# Designing a minibinder against an HTH marR-type domain-containing protein

The target was an HTH marR-type domain-containing protein.

Target sequence: MSASESTLPESDESTASWDDVRDLPPSAKLVAKVLEYNETLTQSQLADETLLPPRTVRYALNRLEEEGAVDSRFSFSDARKRLYTLAIEE

Starting binder: PSPEVRRKLEKRKIILRDVKGEPEILKQMVIRAYREEGDTERVRDEIGAYLLMKYLFEEIEKEEQ

The two are predicted to dock like this:
């Protein structure tokens, strides 16, 4: 009985990885890599760092949050601002 | 480009060196988005992101040769 046919389930959906980001649009990949190097950024800081339009950054963050690849929290100093942090553990 | 923009582009190259992306995969994702969503502002923004990343990968390739 051959188990090497690569039909084994990959149950990594509970833990985000770079594989989950690999299938996302270019904007999401760029945002994720910038967060990896900068730890925590606001949406406007991400737009500055990626050179992407703010609308595109918002879309990218939404896609990353859907995959569990980023977490967000409100800024302690300005509750209207959200802070985004990479949530990939590999 | 301004000195500030140039500095940001060089920082992007450093970050992208770890990815060593596959421009064809990024291109296919943009083509798929266009086919599924049509010519929308979001799709045009993704094309812009793809072109920026492609440009930076090409610059990295030149620097490594």
């Amino acid at each position: 009985m051959s188990a090497s046919e690569s039909t084994l389930p990959e149950s990594d959906e509970s833990t985000a990885s770079w594989d989950d980001v690999r299938d996302l649009p270019p904007s999401a990949k760029l945002v994720a890599k910038v967060l990896e190097y900068n730890e925590t950024l606001t949406q406007s800081q991400l737009a500055d760092e990626t050179l992407l339009p703010p609308r595109t950054v918002r879309y990218a963050l939404n896609r990353l949050e859907e995959e569990g690849a980023v977490d967000s929290r409100f800024s302690f100093s300005d509750a209207r601002k959200r802070l985004y942090t990479l949530a990939i553990e590999e | 480009p301004s000195p500030e923009v140039r500095r940001k582009l060089e920082k992007r190259k450093i970050i992208l060196r770890d990815v060593k992306g596959e421009p064809e995969i990024l291109k296919q994702m943009v083509i798929r988005a266009y086919r599924e969503e049509g010519d929308t502002e979001r799709v045009r923004d993704e094309i812009g992101a793809y072109l920026l990343m492609k440009y930076l990968f090409e610059e990295i390739e030149k620097e490594e040769q």

None of these binders was made or assayed, so every structure and outcome described here is a computed prediction.

## Helix 3 and the target's Ser27 and Arg55

Step 1 was Glu46→Val, in the binder's third helix. The glutamate lay against target Pro25 and Ser27 and hydrogen-bonded to both the backbone and side chain of that serine. The swap was computed to be unfavorable, and the starting design remained the parent, the best design so far. The variant could not be placed reliably on the target, probably because valine's side chain cannot accept hydrogen bonds.

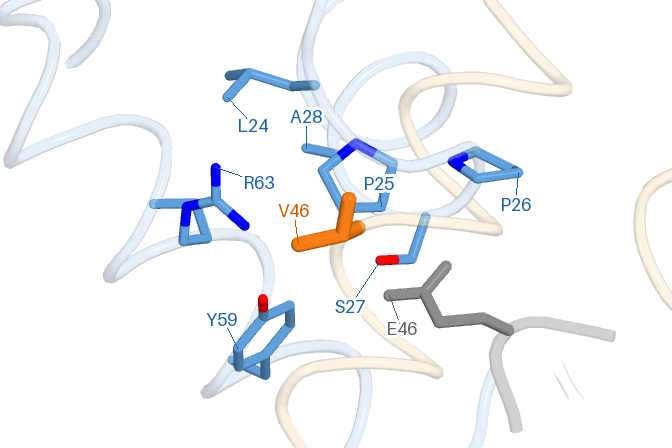
Glu46→Val laid onto the parent's pose near target Pro25 and Ser27, with the old side chain gray, the new one orange and target residues blue. Each close-up shows one of several predicted models, with close polar atoms joined by dashes; the discussion ignores those that don't recur across predictions.

Step 2, Asp45→Thr, changed the neighboring residue, which formed a salt bridge with target Arg55 and touched and hydrogen-bonded to Thr56. This too was computed to be unfavorable. No dependable binding geometry emerged, perhaps because neutral threonine could not replace the charge pairing.

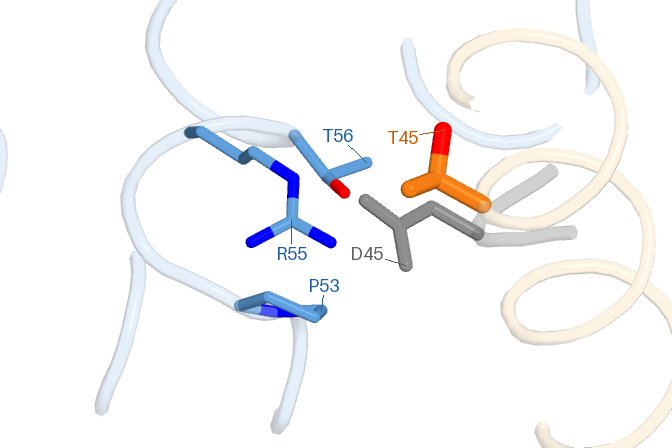
Asp45→Thr beside target Pro53, Arg55 and Thr56.

In step 3, Asp45→Lys reversed the charge facing target Arg55 and Thr56. The computed effect was unfavorable, and the new contacts were uncertain. Lysine would be expected to repel the arginine that aspartate had attracted.

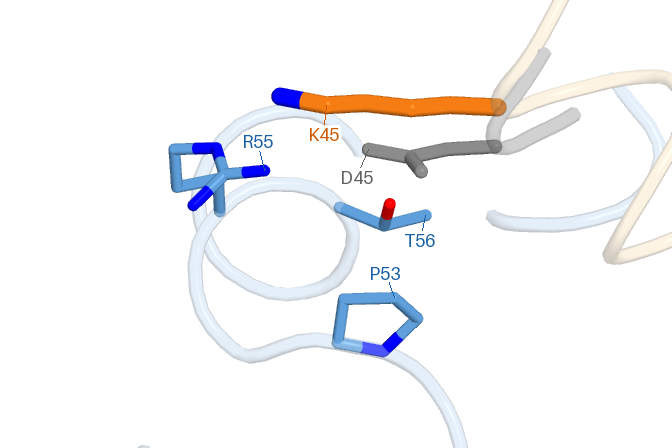
Asp45→Lys beside target Pro53, Arg55 and Thr56.

## The loop after helix 1

Step 4, Glu22→Leu, replaced a binder loop residue that formed a salt bridge with target Arg22. It was computed to be unfavorable and left the complex poorly defined. Losing an acid beside a positively charged part of the target was a plausible cause.

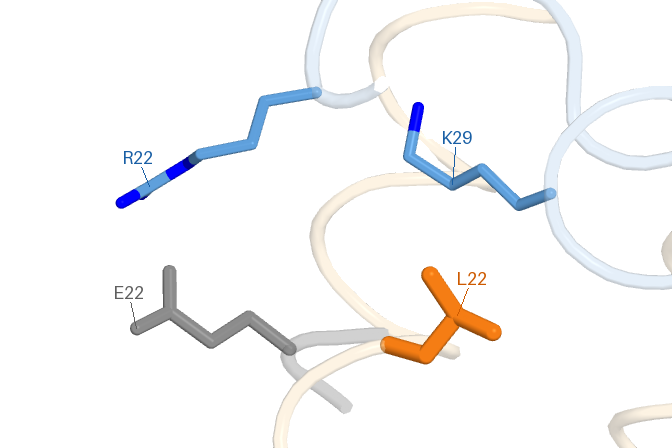
Glu22→Leu with target Arg22 and Lys29.

## Helix 3 opposite target Pro25 and Ser27

Step 5 tried Glu46→His at the position hydrogen-bonded to target Ser27. The prediction was unfavorable, with no trustworthy placement of the binder. Histidine can form hydrogen bonds, but its mostly neutral ring was presumably a poor substitute for a carboxylate.

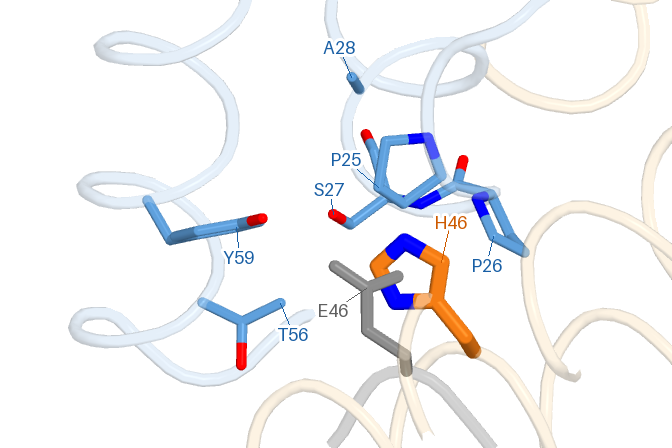
Glu46→His laid onto the parent's pose near target Pro25, Ser27 and Tyr59.

In step 6, Glu46→Leu put a hydrocarbon of similar size where glutamate had met target Pro25 and Ser27. It was computed to be unfavorable. The binding mode was unresolved, which suggested that bulk alone could not stand in for the polar contacts.

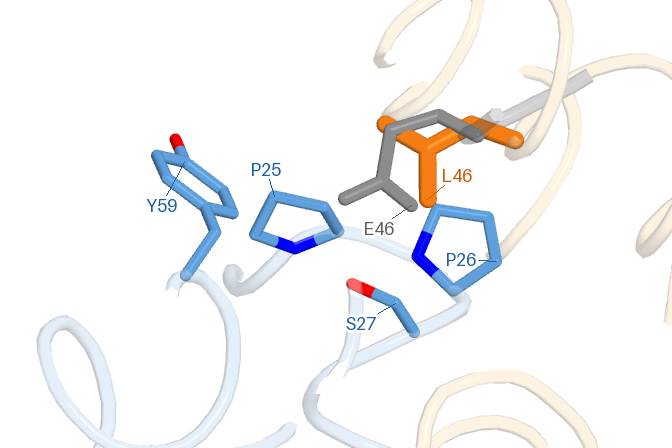
Glu46→Leu laid onto the parent's pose near target Pro25, Pro26 and Ser27.

Step 7, Glu46→Asp, kept the charge facing target Ser27 but shortened the side chain by one carbon. Even this was computed to be unfavorable, again without a reliable structure. Together, the swaps here implied that both glutamate's carboxylate and its reach mattered.

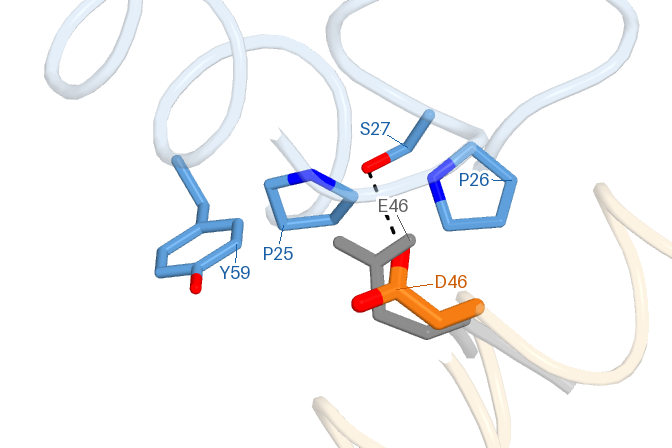
Glu46→Asp with target Pro25, Pro26 and Ser27.

## Helix 1 and the start of helix 2

Step 8 was Ile15→Lys in helix 1, where isoleucine nestled against target Lys33, Val34 and Tyr37. The result was computed to be unfavorable, so the starting design was still the parent. The lysine's contacts could not be established, but it likely gave up nonpolar packing while bringing a like charge toward target Lys33.

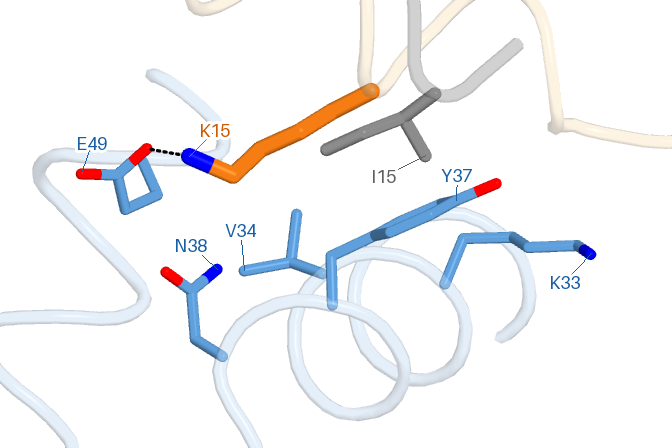
Ile15→Lys among target Lys33, Val34 and Tyr37.

Step 9, Pro23→Ala, altered a residue at the start of helix 2 that had no lasting contact with the target. The swap was computed to be favorable, and this variant became the parent. Alanine made no steady contact either, but binder Leu16 now packed against target Leu30 and Lys33, and binder Asp18 formed a salt bridge with that lysine. Removing proline's backbone constraint may have let the adjoining loop and helix 1 settle differently.

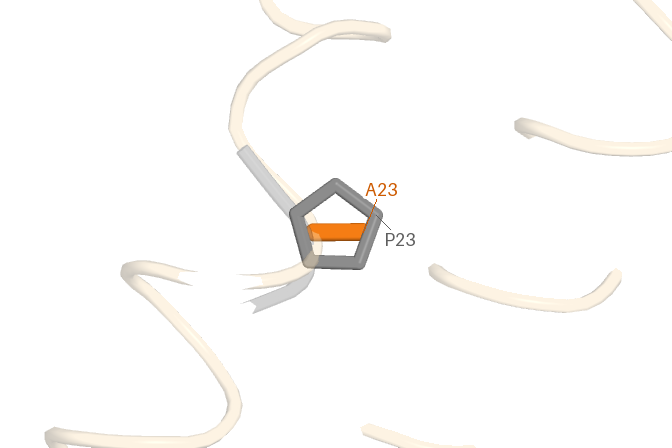
Pro23→Ala, with no target residue near enough to be drawn.

## Helix 3 opposite target Tyr59 and Arg55

In step 10, Arg42→Ile replaced an arginine that rested on target Tyr59 and hydrogen-bonded to it. The change was computed to be strongly unfavorable, and the binder's position became uncertain. Short, branched isoleucine probably lacked the reach, and its side chain could not supply the hydrogen bond.

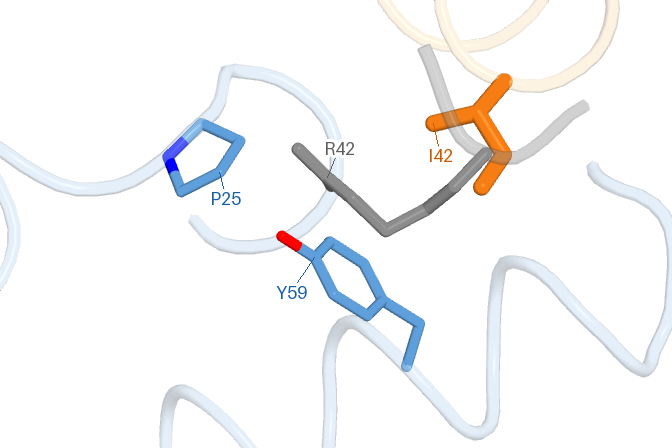
Arg42→Ile with target Pro25 and Tyr59.

Step 11, Arg42→Glu, offered target Tyr59 an acid in place of the same arginine. The computed outcome was again strongly unfavorable, with no credible bound arrangement. Both results pointed to a need for arginine's long side chain and flat, hydrogen-donating tip.

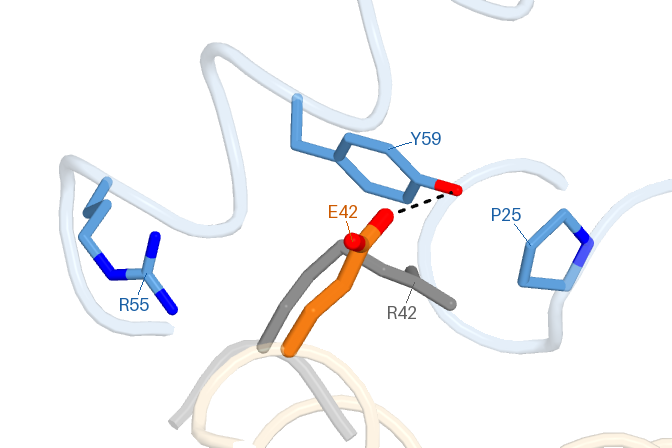
Arg42→Glu with target Pro25, Arg55 and Tyr59.

Step 12, Glu41→Ala, trimmed a residue that formed a salt bridge with target Arg55. It was computed to be roughly neutral, and the parent was kept. Alanine made no persistent contact, so the bridge appeared dispensable, possibly because binder Asp45 could pair with the same arginine.

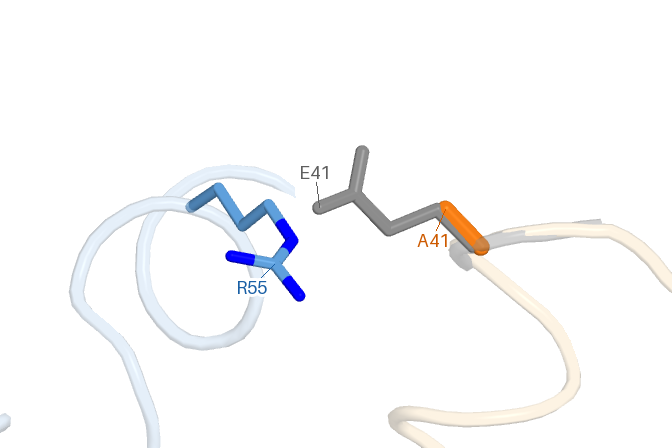
Glu41→Ala beside target Arg55.

## Around target Glu49 and Leu51

Step 13 was Arg12→Leu in helix 1. The arginine lay against target Glu49 and hydrogen-bonded to its backbone. This swap was computed to be strongly favorable and joined Ala23 in the new parent. Leucine packed against target Leu51, while binder Lys8 gained packing, a backbone hydrogen bond and a salt bridge with target Asp48. A nonpolar partner for Leu51 may have seated the helix better, outweighing the lost hydrogen bond.

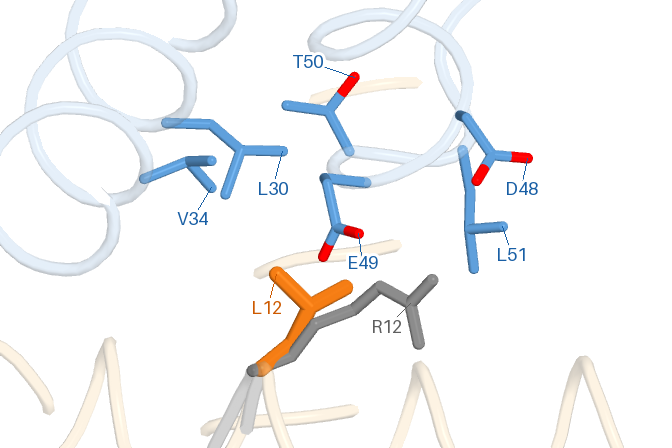
Arg12→Leu near target Asp48, Glu49 and Leu51.

Step 14, Leu52→Val, shortened a helix 3 residue that only grazed target Leu30, Thr50 and Leu51. The computed effect was about neutral, and the swap was not retained. Valine had no steady contact. Binder Leu12 lost its packing with target Leu51, as did binder Ala49 with target Pro26 and Ser27, while binder Met29 gained contact with target Leu24. The contacts did not explain why these losses cost so little.

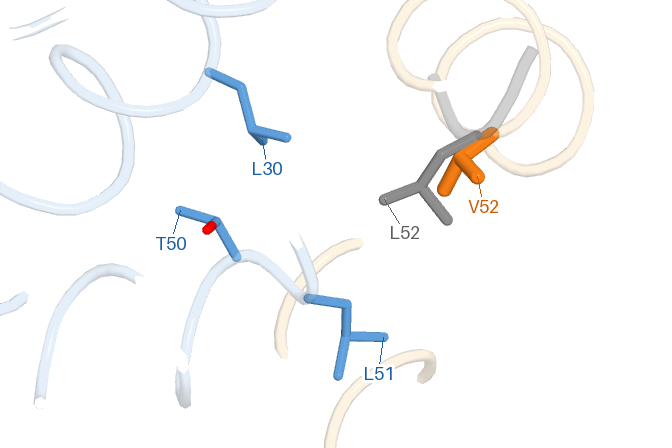
Leu52→Val with target Leu30, Thr50 and Leu51.

## Helix 2 and the preceding loop

In step 15, Leu26→Ile moved the branch point of a side chain touching target Pro26 and Lys29. Little change was computed, so the parent stayed. Isoleucine kept only the Pro26 contact, but binder Met29 gained one with target Leu24, perhaps in compensation.

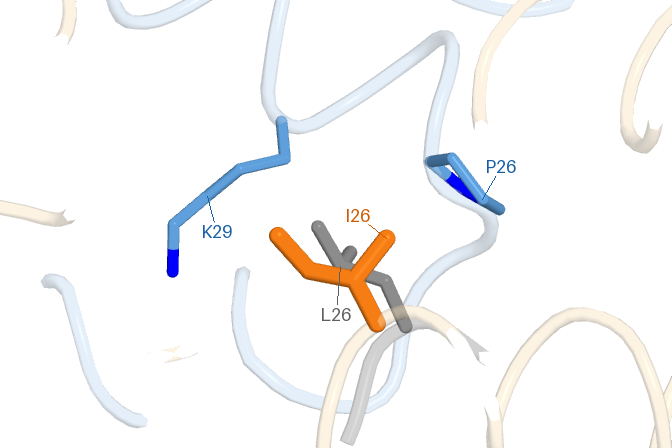
Leu26→Ile against target Pro26 and Lys29.

Step 16, Glu22→Asp, shortened the loop acid, which in this parent paired with target Lys29. It was computed to be essentially neutral and was not carried forward. Aspartate preserved the salt bridge. Alongside the earlier leucine swap, made in a different parent, this suggested that charge mattered more than length here.

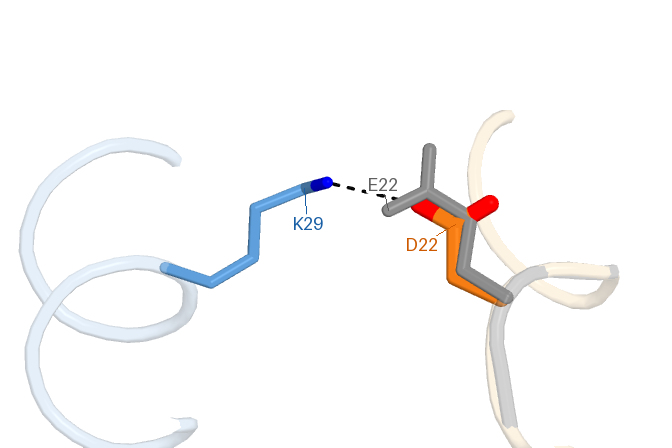
Glu22→Asp beside target Lys29.

Step 17, Ile25→Gln, changed a helix 2 residue that just brushed target Arg22. The prediction was about level with the parent, which was retained. Glutamine packed against that arginine, but the added contact apparently contributed little.

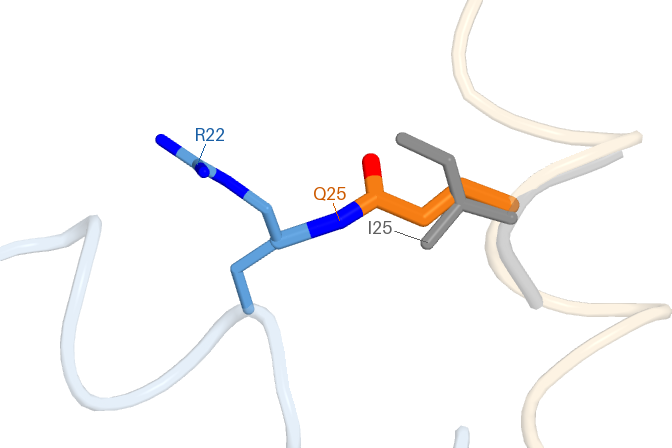
Ile25→Gln beside target Arg22.

## The interface as a whole

The best design carried Pro23→Ala and Arg12→Leu and was computed to be far more favorable than the start, with a confidently modelled interface.

Final binder: PSPEVRRKLEKLKIILRDVKGEAEILKQMVIRAYREEGDTERVRDEIGAYLLMKYLFEEIEKEEQ

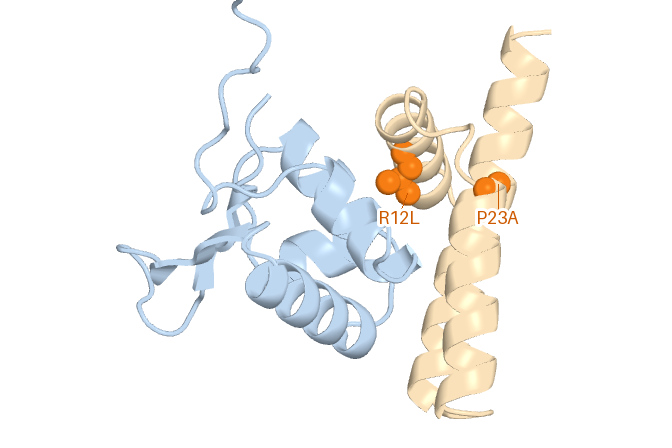
The final complex, with the target pale blue, the binder pale orange and the changed side chains, Leu12 and Ala23, as orange spheres.

On the binder's third helix, the predictions favored specific polar side chains: arginine at 42 for target Tyr59, aspartate at 45 for target Arg55 and Thr56, and glutamate at 46 for target Ser27. On helix 1 they favored nonpolar ones, with leucine at 12 against target Leu51 and isoleucine at 15 against target Lys33, Val34 and Tyr37. Between these regions, they favored an acid of either length at 22 and alanine over proline at 23.

Binder Leu26, Val30, Ala49, Tyr50 and Met53 also surrounded target Pro26 in the final model, although only Leu26 was varied. Binder positions 25, 26, 41 and 52 each tolerated the one swap tried, without a clear gain. The predictions argued against replacing Arg42, removing or reversing the charge at 45, shortening or neutralizing Glu46, putting lysine at 15, or trading the acid at 22 for a nonpolar residue.